The starting design is a 66-residue minibinder that lies across the β-strands of its target, a DUF2147 domain-containing protein from an unclassified Limnohabitans. All structures and binding effects described here are computed, and none has been measured.

Target sequence: MLSWRAFFVASVMSGAVLAAHAQMTPVGLWRTIDDDTGEARAEIDIVERQGVLFGRVAKSLDPDPKAVKTCDDCKDDRKGQAIVGMEIIRGVRYEPDDKRWGGGGKILDPENGKEYTVRMVPLDGGKRLQLRGYIGPFYRTQIWQRIQ

Starting binder sequence: QYSPEQRAIIIEALKEVLADPSFHDFFPSGGEVRIAPDLDEGPLPDSGEPMSEEQLRELLEELEAQ

Predicted starting complex, target first:
């Protein structure tokens, strides 16, 4: 009869194999990087519900004890809510003709309550995420690093 | 080079960009503000022209003078 310890070893090996696979999708856990300092600012968990992507602040990595912690300037259901746990990405859909995720999705800046049109493209075999926020034809680009 | 309709869209977007510190100063300290080619962002690579705050203001003044 196999020992209880042998059973656990086999389970761990199976789990490790599944966890090592990167995907060409925005779904996953991401670390945001400040382009000016190179420092991580937050962890964002992107999930899919019924073909639509949503992103939630899983963790703040901002070392500043005075950092904003609630969205006081939000104009919707998020007004006054804690930033950690907040859904800041909403309504992102795949655009097959352009091979990107966007489809009218929005990203919120919880520090000022402003939403921007957002588009996302997985890069580097899914290890990085190009994220662009728009006002009309003007945009800025961020590169997020996959954690999971 | 822009049509009257395109110019109006760009003018309103420029005013919004210039009034929004989070977009050009604090949009997670990302790279430069860029304008999409042909006003529609295409696929990779990043082909938009980078624009400083000064260039954005100059473009607004130029377009409003037309």
């Amino acid at each position: 009869m196999l020992s209880w310890r042998a059973f656990f070893v086999a389970s761990v090996m199976s789990g490790a194999v599944l966890a090592a696979h990167a995907q060409m999708t925005p779904v996953g856990l991401w670390r945001t990087i400040d382009d000016d300092t190179g420092e991580a600012r937050a962890e964002i968990d992107i999930v899919e519900r019924q073909g639509v992507l949503f992103g939630r602040v899983a963790k703040s990595l901002d070392p500043d004890p005075k950092a904003v912690k609630t969205c006081d300037d939000c104009k919707d259901d998020r007004k006054g809510q804690a930033i950690v746990g907040m859904e800041i990405i909403r309504g992102v859909r795949y655009e097959p003709d352009d091979k990107r995720w966007g489809g009218g999705g929005k990203i919120l800046d919880p520090e000022n309550g402003k939403e921007y049109t957002v588009r996302m493209v997985p890069l580097d075999g899914g290890k990085r995420l190009q994220l662009r926020g728009y006002i009309g034809p003007f945009y800025r680009t961020q590169i997020w690093q996959r954690i999971q | 080079q822009y049509s009257p309709e395109q110019r109006a869209i760009i003018i309103e977007a420029l005013k919004e960009v210039l009034a929004d510190p989070s977009f050009h100063d604090f949009f997670p300290s990302g790279g430069e503000v860029r304008i999409a080619p042909d006003l529609d962002e295409g696929p990779l690579p990043d082909s938009g022209e980078p624009m400083s705050e000064e260039q954005l203001r100059e473009l607004l003044e130029e377009l409003e003078a037309q």

The binder has two helices joined by a long loop. Its I10, A13, L14 and V17 in the first helix and L56 in the second gather around target F138. Along the loop, binder F23 lies among target Y116, I135 and their neighbors, and binder R34 and A36 form backbone hydrogen bonds with target Y139 and P137, respectively. Binder E41 and D46 both form salt bridges with target R132. Each variant is made from, and compared with, the best design so far, called the baseline.

The variant L14->F/A36->L is predicted to destabilize the complex greatly. In the baseline, binder L14 touches target F138, and A36 sits against target Y139. The variant has no reliable pose, so crowding by the larger side chains is only a possibility, and neither replacement can be singled out.

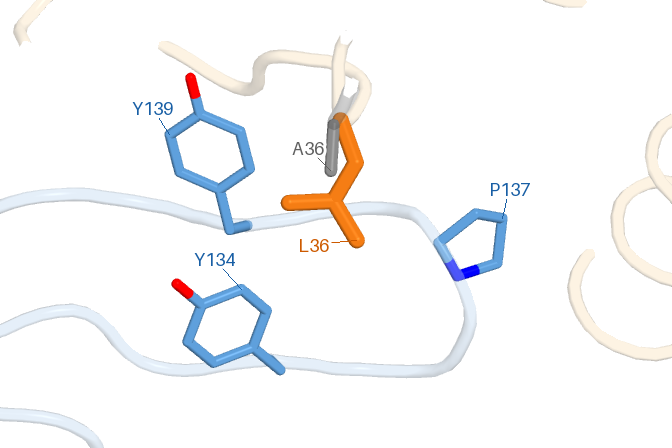
The binder replacement A36->L beside target Y134, P137 and Y139, with the old side chain in gray, the new one in orange and target residues in blue. Throughout, dashed lines are the polar contacts of just the one model drawn; the description keeps to bonds found in a majority of the models.

F26->E/L59->P underperforms in silico. Binder position 26 only grazes target R140 with either side chain, while position 59 loses its faint contact with target F138. Binder M51 now reaches F138, but binder G30 loses its backbone hydrogen bond to R140. Proline may disturb the second helix, although its effect is not isolated.

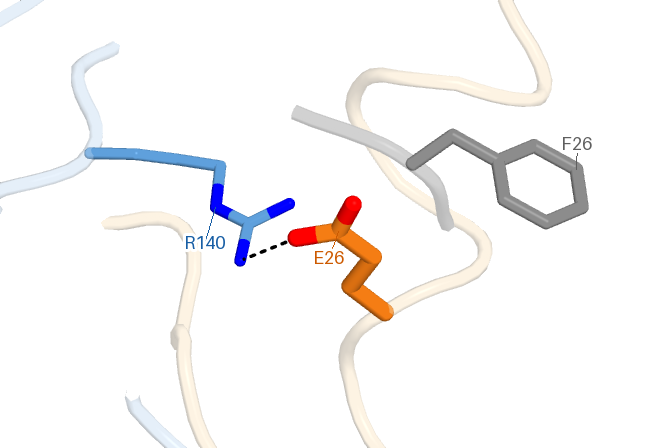
F26->E near target R140, with the old binder overlaid on the new pose.

E41->Q is predicted to bind about as tightly as the baseline. Glutamine gives up the salt bridge with target R132, keeps the backbone hydrogen bond to target R100 and settles against target R119 and Y134. Binder F26 also gains contact with target I107 and D109, so new packing may offset the lost charge pair. The replacement is not kept.

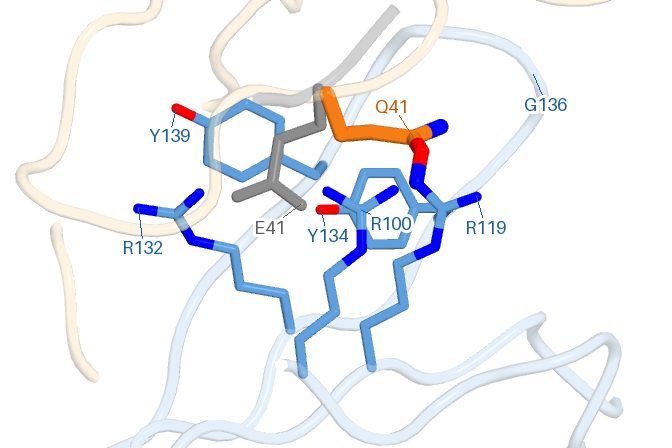
E41->Q among target R100, R119, R132 and Y134.

With E16->R/L59->V, the design is less likely to bind, by the model. Arginine in the first helix still touches target I135 but cannot replace glutamate in the salt bridge with target K114. Binder V59 has no lasting target contact. Putting like charges together is a plausible cost, though the two replacements are not separated.

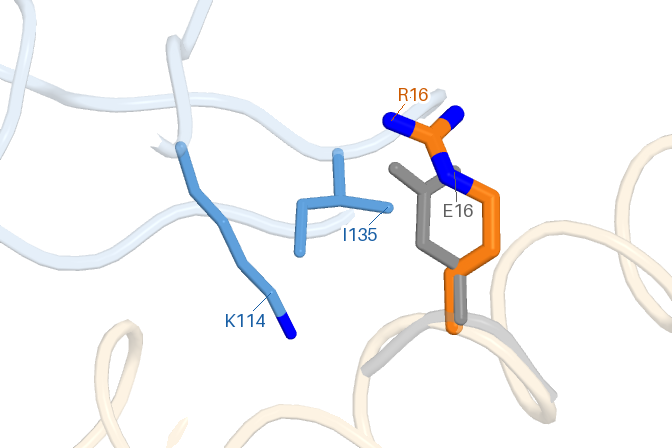
E16->R beside target K114 and I135.

L14->M/L39->P is inferior by the score. Binder M14 still meets target F138, and binder P39 keeps contact with target P137 while adding a backbone hydrogen bond to target R119. Other loop contacts come and go, with binder D46 no longer packing against target Y139. These mixed changes offer no clear explanation.

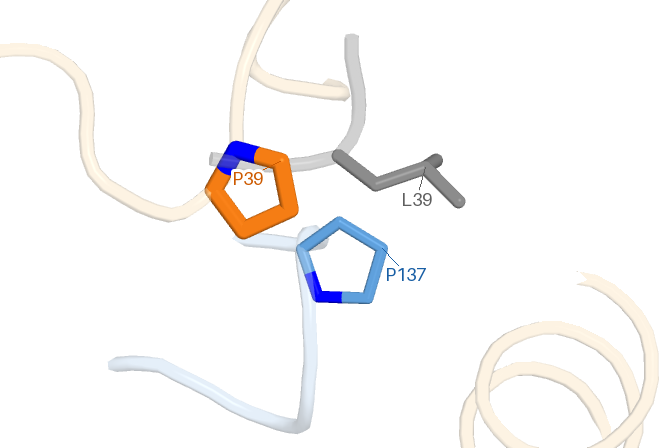
L39->P next to target P137.

R34->A leaves the predicted stability essentially unchanged and is not carried forward. Alanine preserves both the backbone pairing and the packing with target Y139, although binder G30 and D46 each lose a hydrogen bond. Binder position 34 therefore appears to contribute mainly through its backbone, with little need for the long charged side chain.

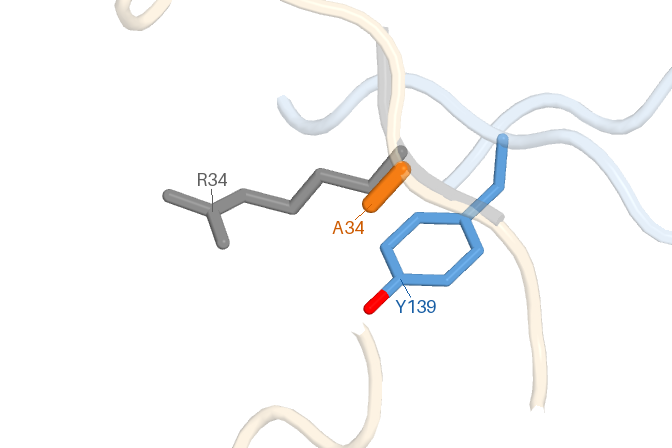
R34->A against target Y139.

L14->F/R34->H is predicted to bind far more weakly. No dependable pose emerges, so the former contacts with target F138 and Y139 cannot be followed. Both variants containing binder F14 have now fared very poorly, which suggests that a rigid ring fits badly beside target F138, but each also carries a second replacement.

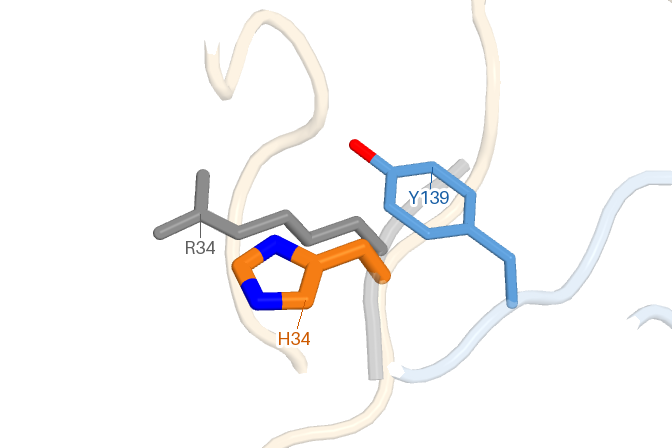
R34->H alongside target Y139.

By the model, F23->L/A36->L is much less likely to bind. In the baseline, binder F23 touches target Y116, G133 to I135 and F138 to R140, while binder A36 pairs with target P137. The variant cannot be placed with confidence. Leucine may fill the broad aromatic site poorly, but binder L36, also present in an earlier variant without a reliable pose, could equally be responsible.

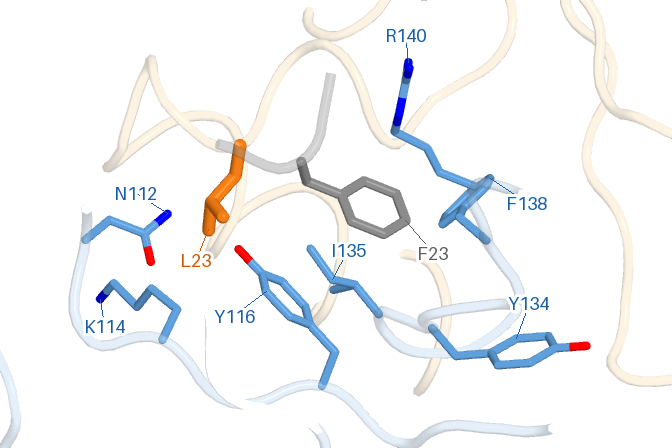
F23->L among target Y116, Y134, I135, F138 and R140.

A13->I/D46->E underperforms by a wide margin in silico. The pose shifts, leaving binder I13 only brushing target I135 and F138, where alanine fitted closely. Binder E46 loses aspartate's salt bridge with target R132 and hydrogen bond to target Y139, and binder V17 comes away from target F138. Either the bulkier helix residue or the longer acid may upset the fit.

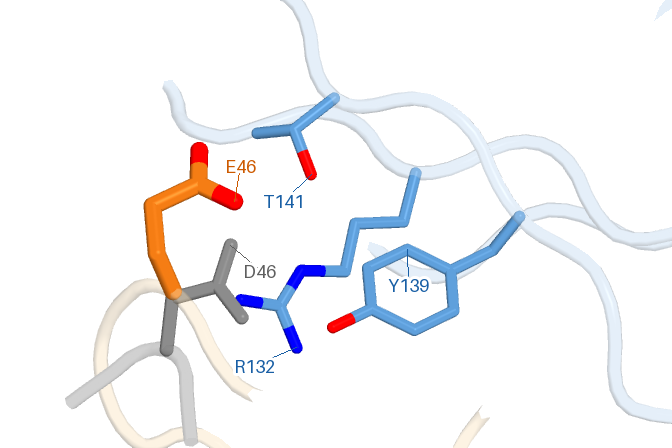
D46->E near target R132, Y139 and T141.

V33->I/I35->F is predicted to stabilize the complex and becomes the baseline. The partners of these loop residues stay the same: target F138 and R140 for position 33, and target P137 and F138 for position 35. Larger hydrophobic side chains probably cover this patch more fully, although the gain cannot be assigned to either alone.

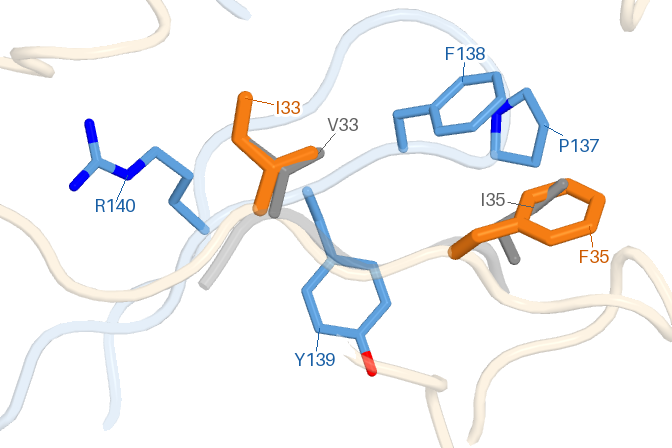
V33->I/I35->F along target P137, F138, Y139 and R140.

I10->A/L39->V is far inferior to this baseline by the score. Binder A10 hardly reaches target F138, and binder V39 loses leucine's contact with target P137. A salt bridge appears between binder D40 and target R100, while binder F27 leaves target I88. Both replacements shorten a hydrophobic side chain, and the reduced coverage of the target probably explains the decline.

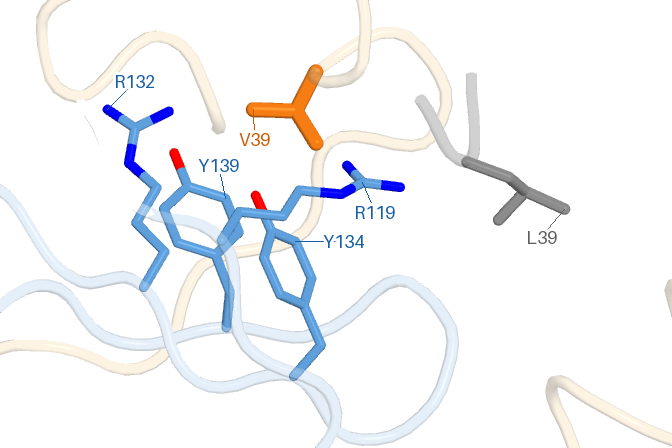
L39->V with target R119, R132, Y134 and Y139, the old binder overlaid on the new pose.

F27->Y performs on a par with the baseline in silico and is not adopted. In the current baseline, binder F27 rests on target I88, D109 and P110. Tyrosine exchanges I88 for target E111 and retains a backbone hydrogen bond to target Q142, apparently an even trade for the more polar ring.

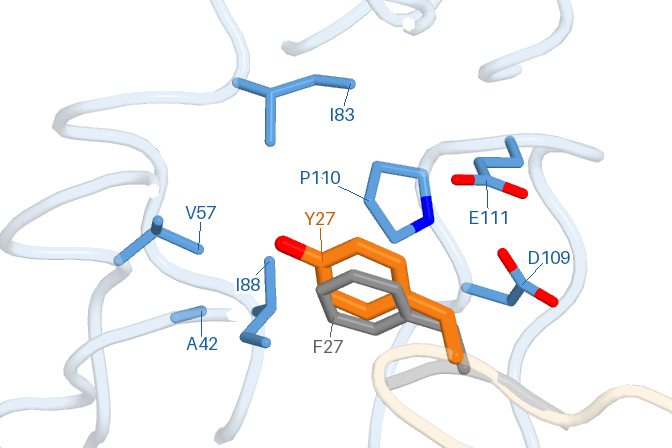
F27->Y near target I88, D109, P110 and E111.

A36->R/E41->G is predicted to bind more weakly. Binder R36 keeps the backbone pairing with target P137 and adds contact with target Y139. Glycine loses glutamate's salt bridge with target R132 and its hydrogen bonds to target Y134 and R100, making only a backbone bond to R132. New salt bridges from binder D40 to target R100 and R119 seem insufficient to compensate, and glycine may also loosen the loop.

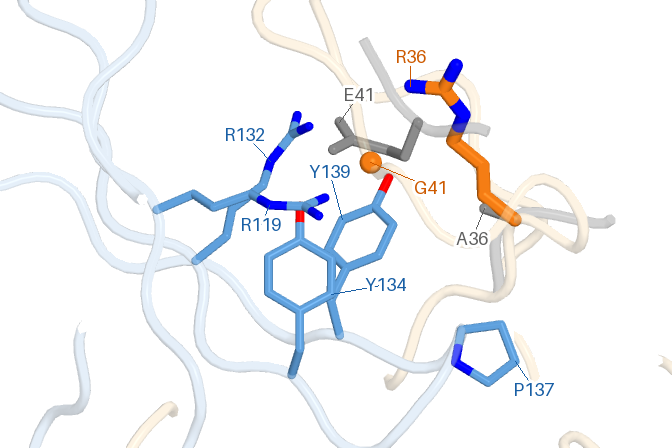
A36->R/E41->G with target R119, R132, Y134, P137 and Y139.

A36->E/E41->F is predicted to destabilize the complex. Binder E36 makes the same contacts as arginine did. Binder F41 lies against target R119, Y134, G136 and P137, but its ring can form neither the R132 salt bridge nor the Y134 hydrogen bond. Because glutamine earlier gave up that salt bridge at no evident cost, lost charge is an incomplete explanation, and enlarging binder position 36 may contribute.

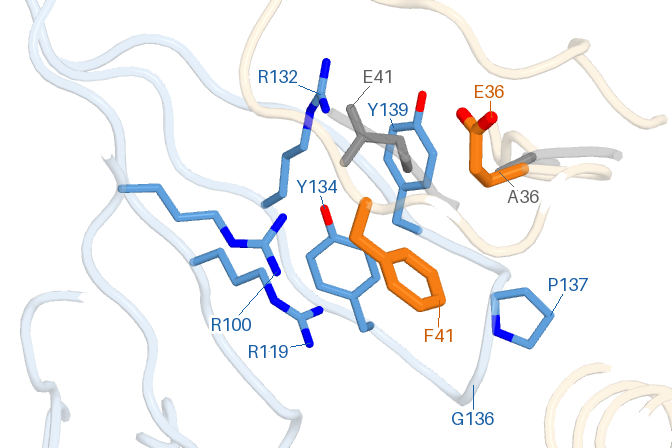
A36->E/E41->F with target R119, R132, Y134, P137 and Y139.

H24->F is predicted to bind more tightly and joins the baseline. Histidine at this loop position offered only a backbone hydrogen bond to target R140, whereas phenylalanine nestles among target I107, L131, R132, G133, R140 and Q142. The surrounding loop adjusts: binder P21 and D25 engage R140 and binder F26 reaches target L108, while binder S22 releases target N112. Burying a nonpolar ring against the strands is the likely source of the gain.

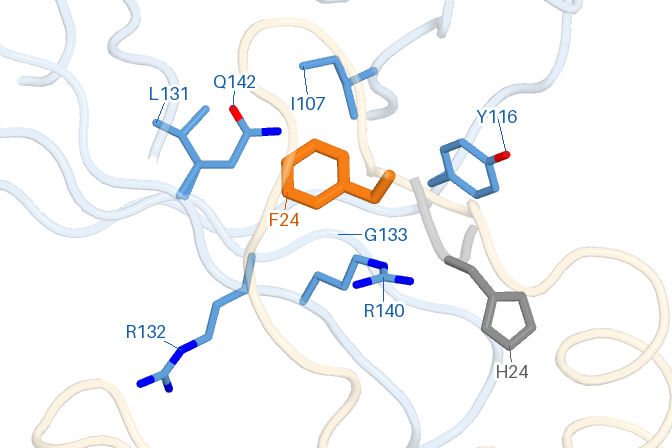
H24->F among target I107, L131, R132, G133, R140 and Q142, with the old binder overlaid on the new pose.

By the score, F23->Y is inferior to the updated baseline. Tyrosine keeps contact with target Y116 and I135 and gains target K114, but no longer packs against target F138, Y139 or R140. Binder V17 also loses F138, and binder D20 loses its hydrogen bond to Y116. The added hydroxyl seems hard to accommodate in the space that phenylalanine fills.

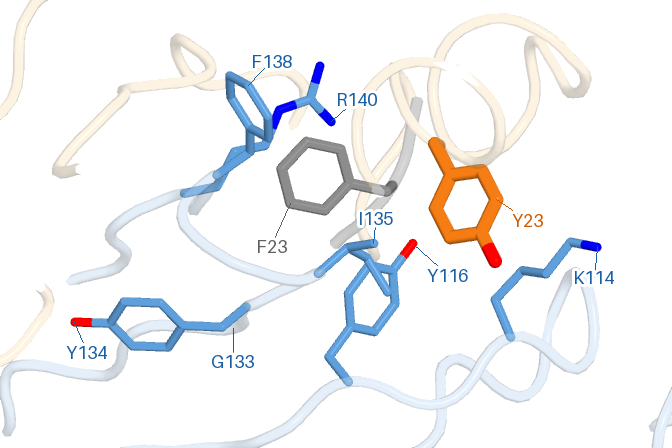
F23->Y among target K114, Y116, I135, F138 and R140.

F24->I/I33->V underperforms in silico. Binder I24 only skims target R140 and lacks the ring's other contacts, while neighboring binder P21, D25 and F26 lose contacts too. Binder V33 retains target F138 and R140. The contacts point toward position 24, where a shorter, branched side chain seems unable to replace the ring, but the reversion at 33 may share the cost.

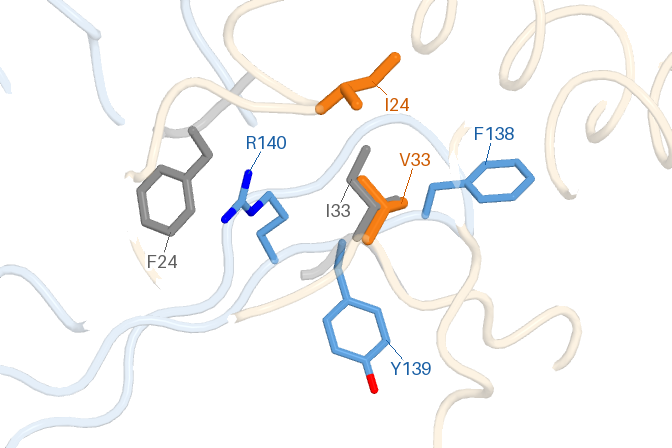
F24->I/I33->V near target F138, Y139 and R140, with the old binder overlaid on the new pose.

The model rates F24->R/P28->M as less likely to bind. Binder R24 makes only a backbone hydrogen bond to target R140. Binder M28 has no persistent contact, whereas proline lay against target T32, I33, D34 and Q142. Charge may be unsuited to the ring's site, and proline may help shape the loop, but their contributions cannot be separated.

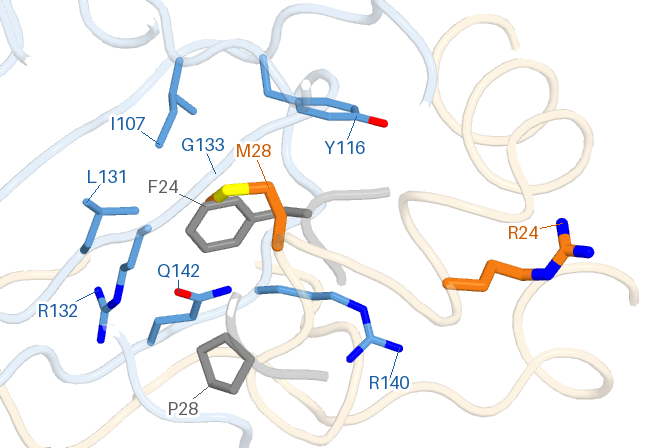
F24->R/P28->M near target I107, L131, R140 and Q142, with the old binder overlaid on the new pose.

V17->F is predicted to destabilize the complex severely. Valine in the first helix fits against target I135 and F138, while phenylalanine makes only glancing contact with I135. Binder D20 trades its hydrogen bond with target Y116 for one with target N112, and binder D46 loses target Y139. The ring is probably too large for this position, with consequences that spread across the interface.

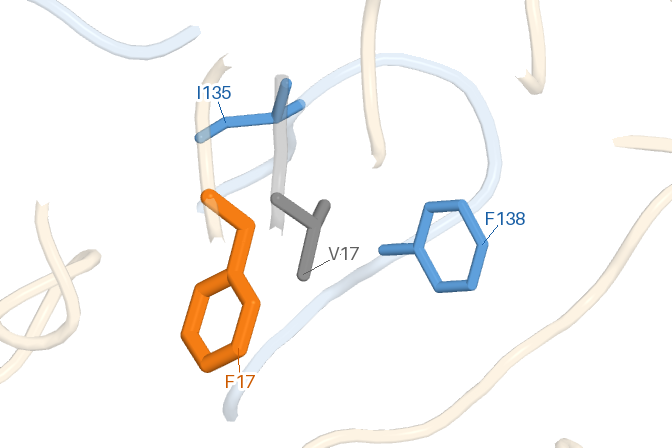
V17->F beside target I135 and F138.

The best design overall carries H24->F/V33->I/I35->F. It far outperforms the starting design in silico, and its interface is predicted with confidence.

Final binder sequence: QYSPEQRAIIIEALKEVLADPSFFDFFPSGGEIRFAPDLDEGPLPDSGEPMSEEQLRELLEELEAQ

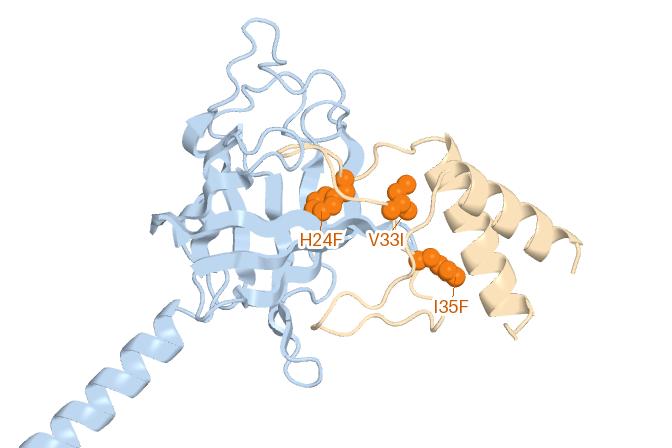
The whole final complex, with the target in pale blue, the binder in pale orange and the side chains that differ from the start as orange spheres.

The predictions favor a binder that surrounds target I135, P137 and F138 with hydrophobic side chains of well-matched size. On the first helix, that means binder I10, A13, L14 and V17, all small or aliphatic. The loop has room for more bulk, and binder I33 and F35 are favored as a pair. Phenylalanine is preferred at binder position 23, between target Y116 and F138, and at position 24, against the strand surface around target I107 and G133. Binder F26, F27 and P28 extend this packing in the final model.

Polar contacts complete the modelled interface. The backbones of binder positions 34 and 36 pair with target Y139 and P137, and alanine appears sufficient at either. Binder E41 engages target R132 and Y134, although glutamine does about as well in the starting design. Binder D20 bonds to target K114 and Y116, and binder D46 to target Y139.

The predictions argue most directly against phenylalanine at binder position 17 and tyrosine at 23. With less certainty, because the replacements come in pairs, they also disfavor added bulk at binder positions 13, 14 and 36, shorter side chains at 10 and 39, a positive charge at 16, isoleucine or arginine at 24, glycine or phenylalanine at 41, and a longer acid at 46.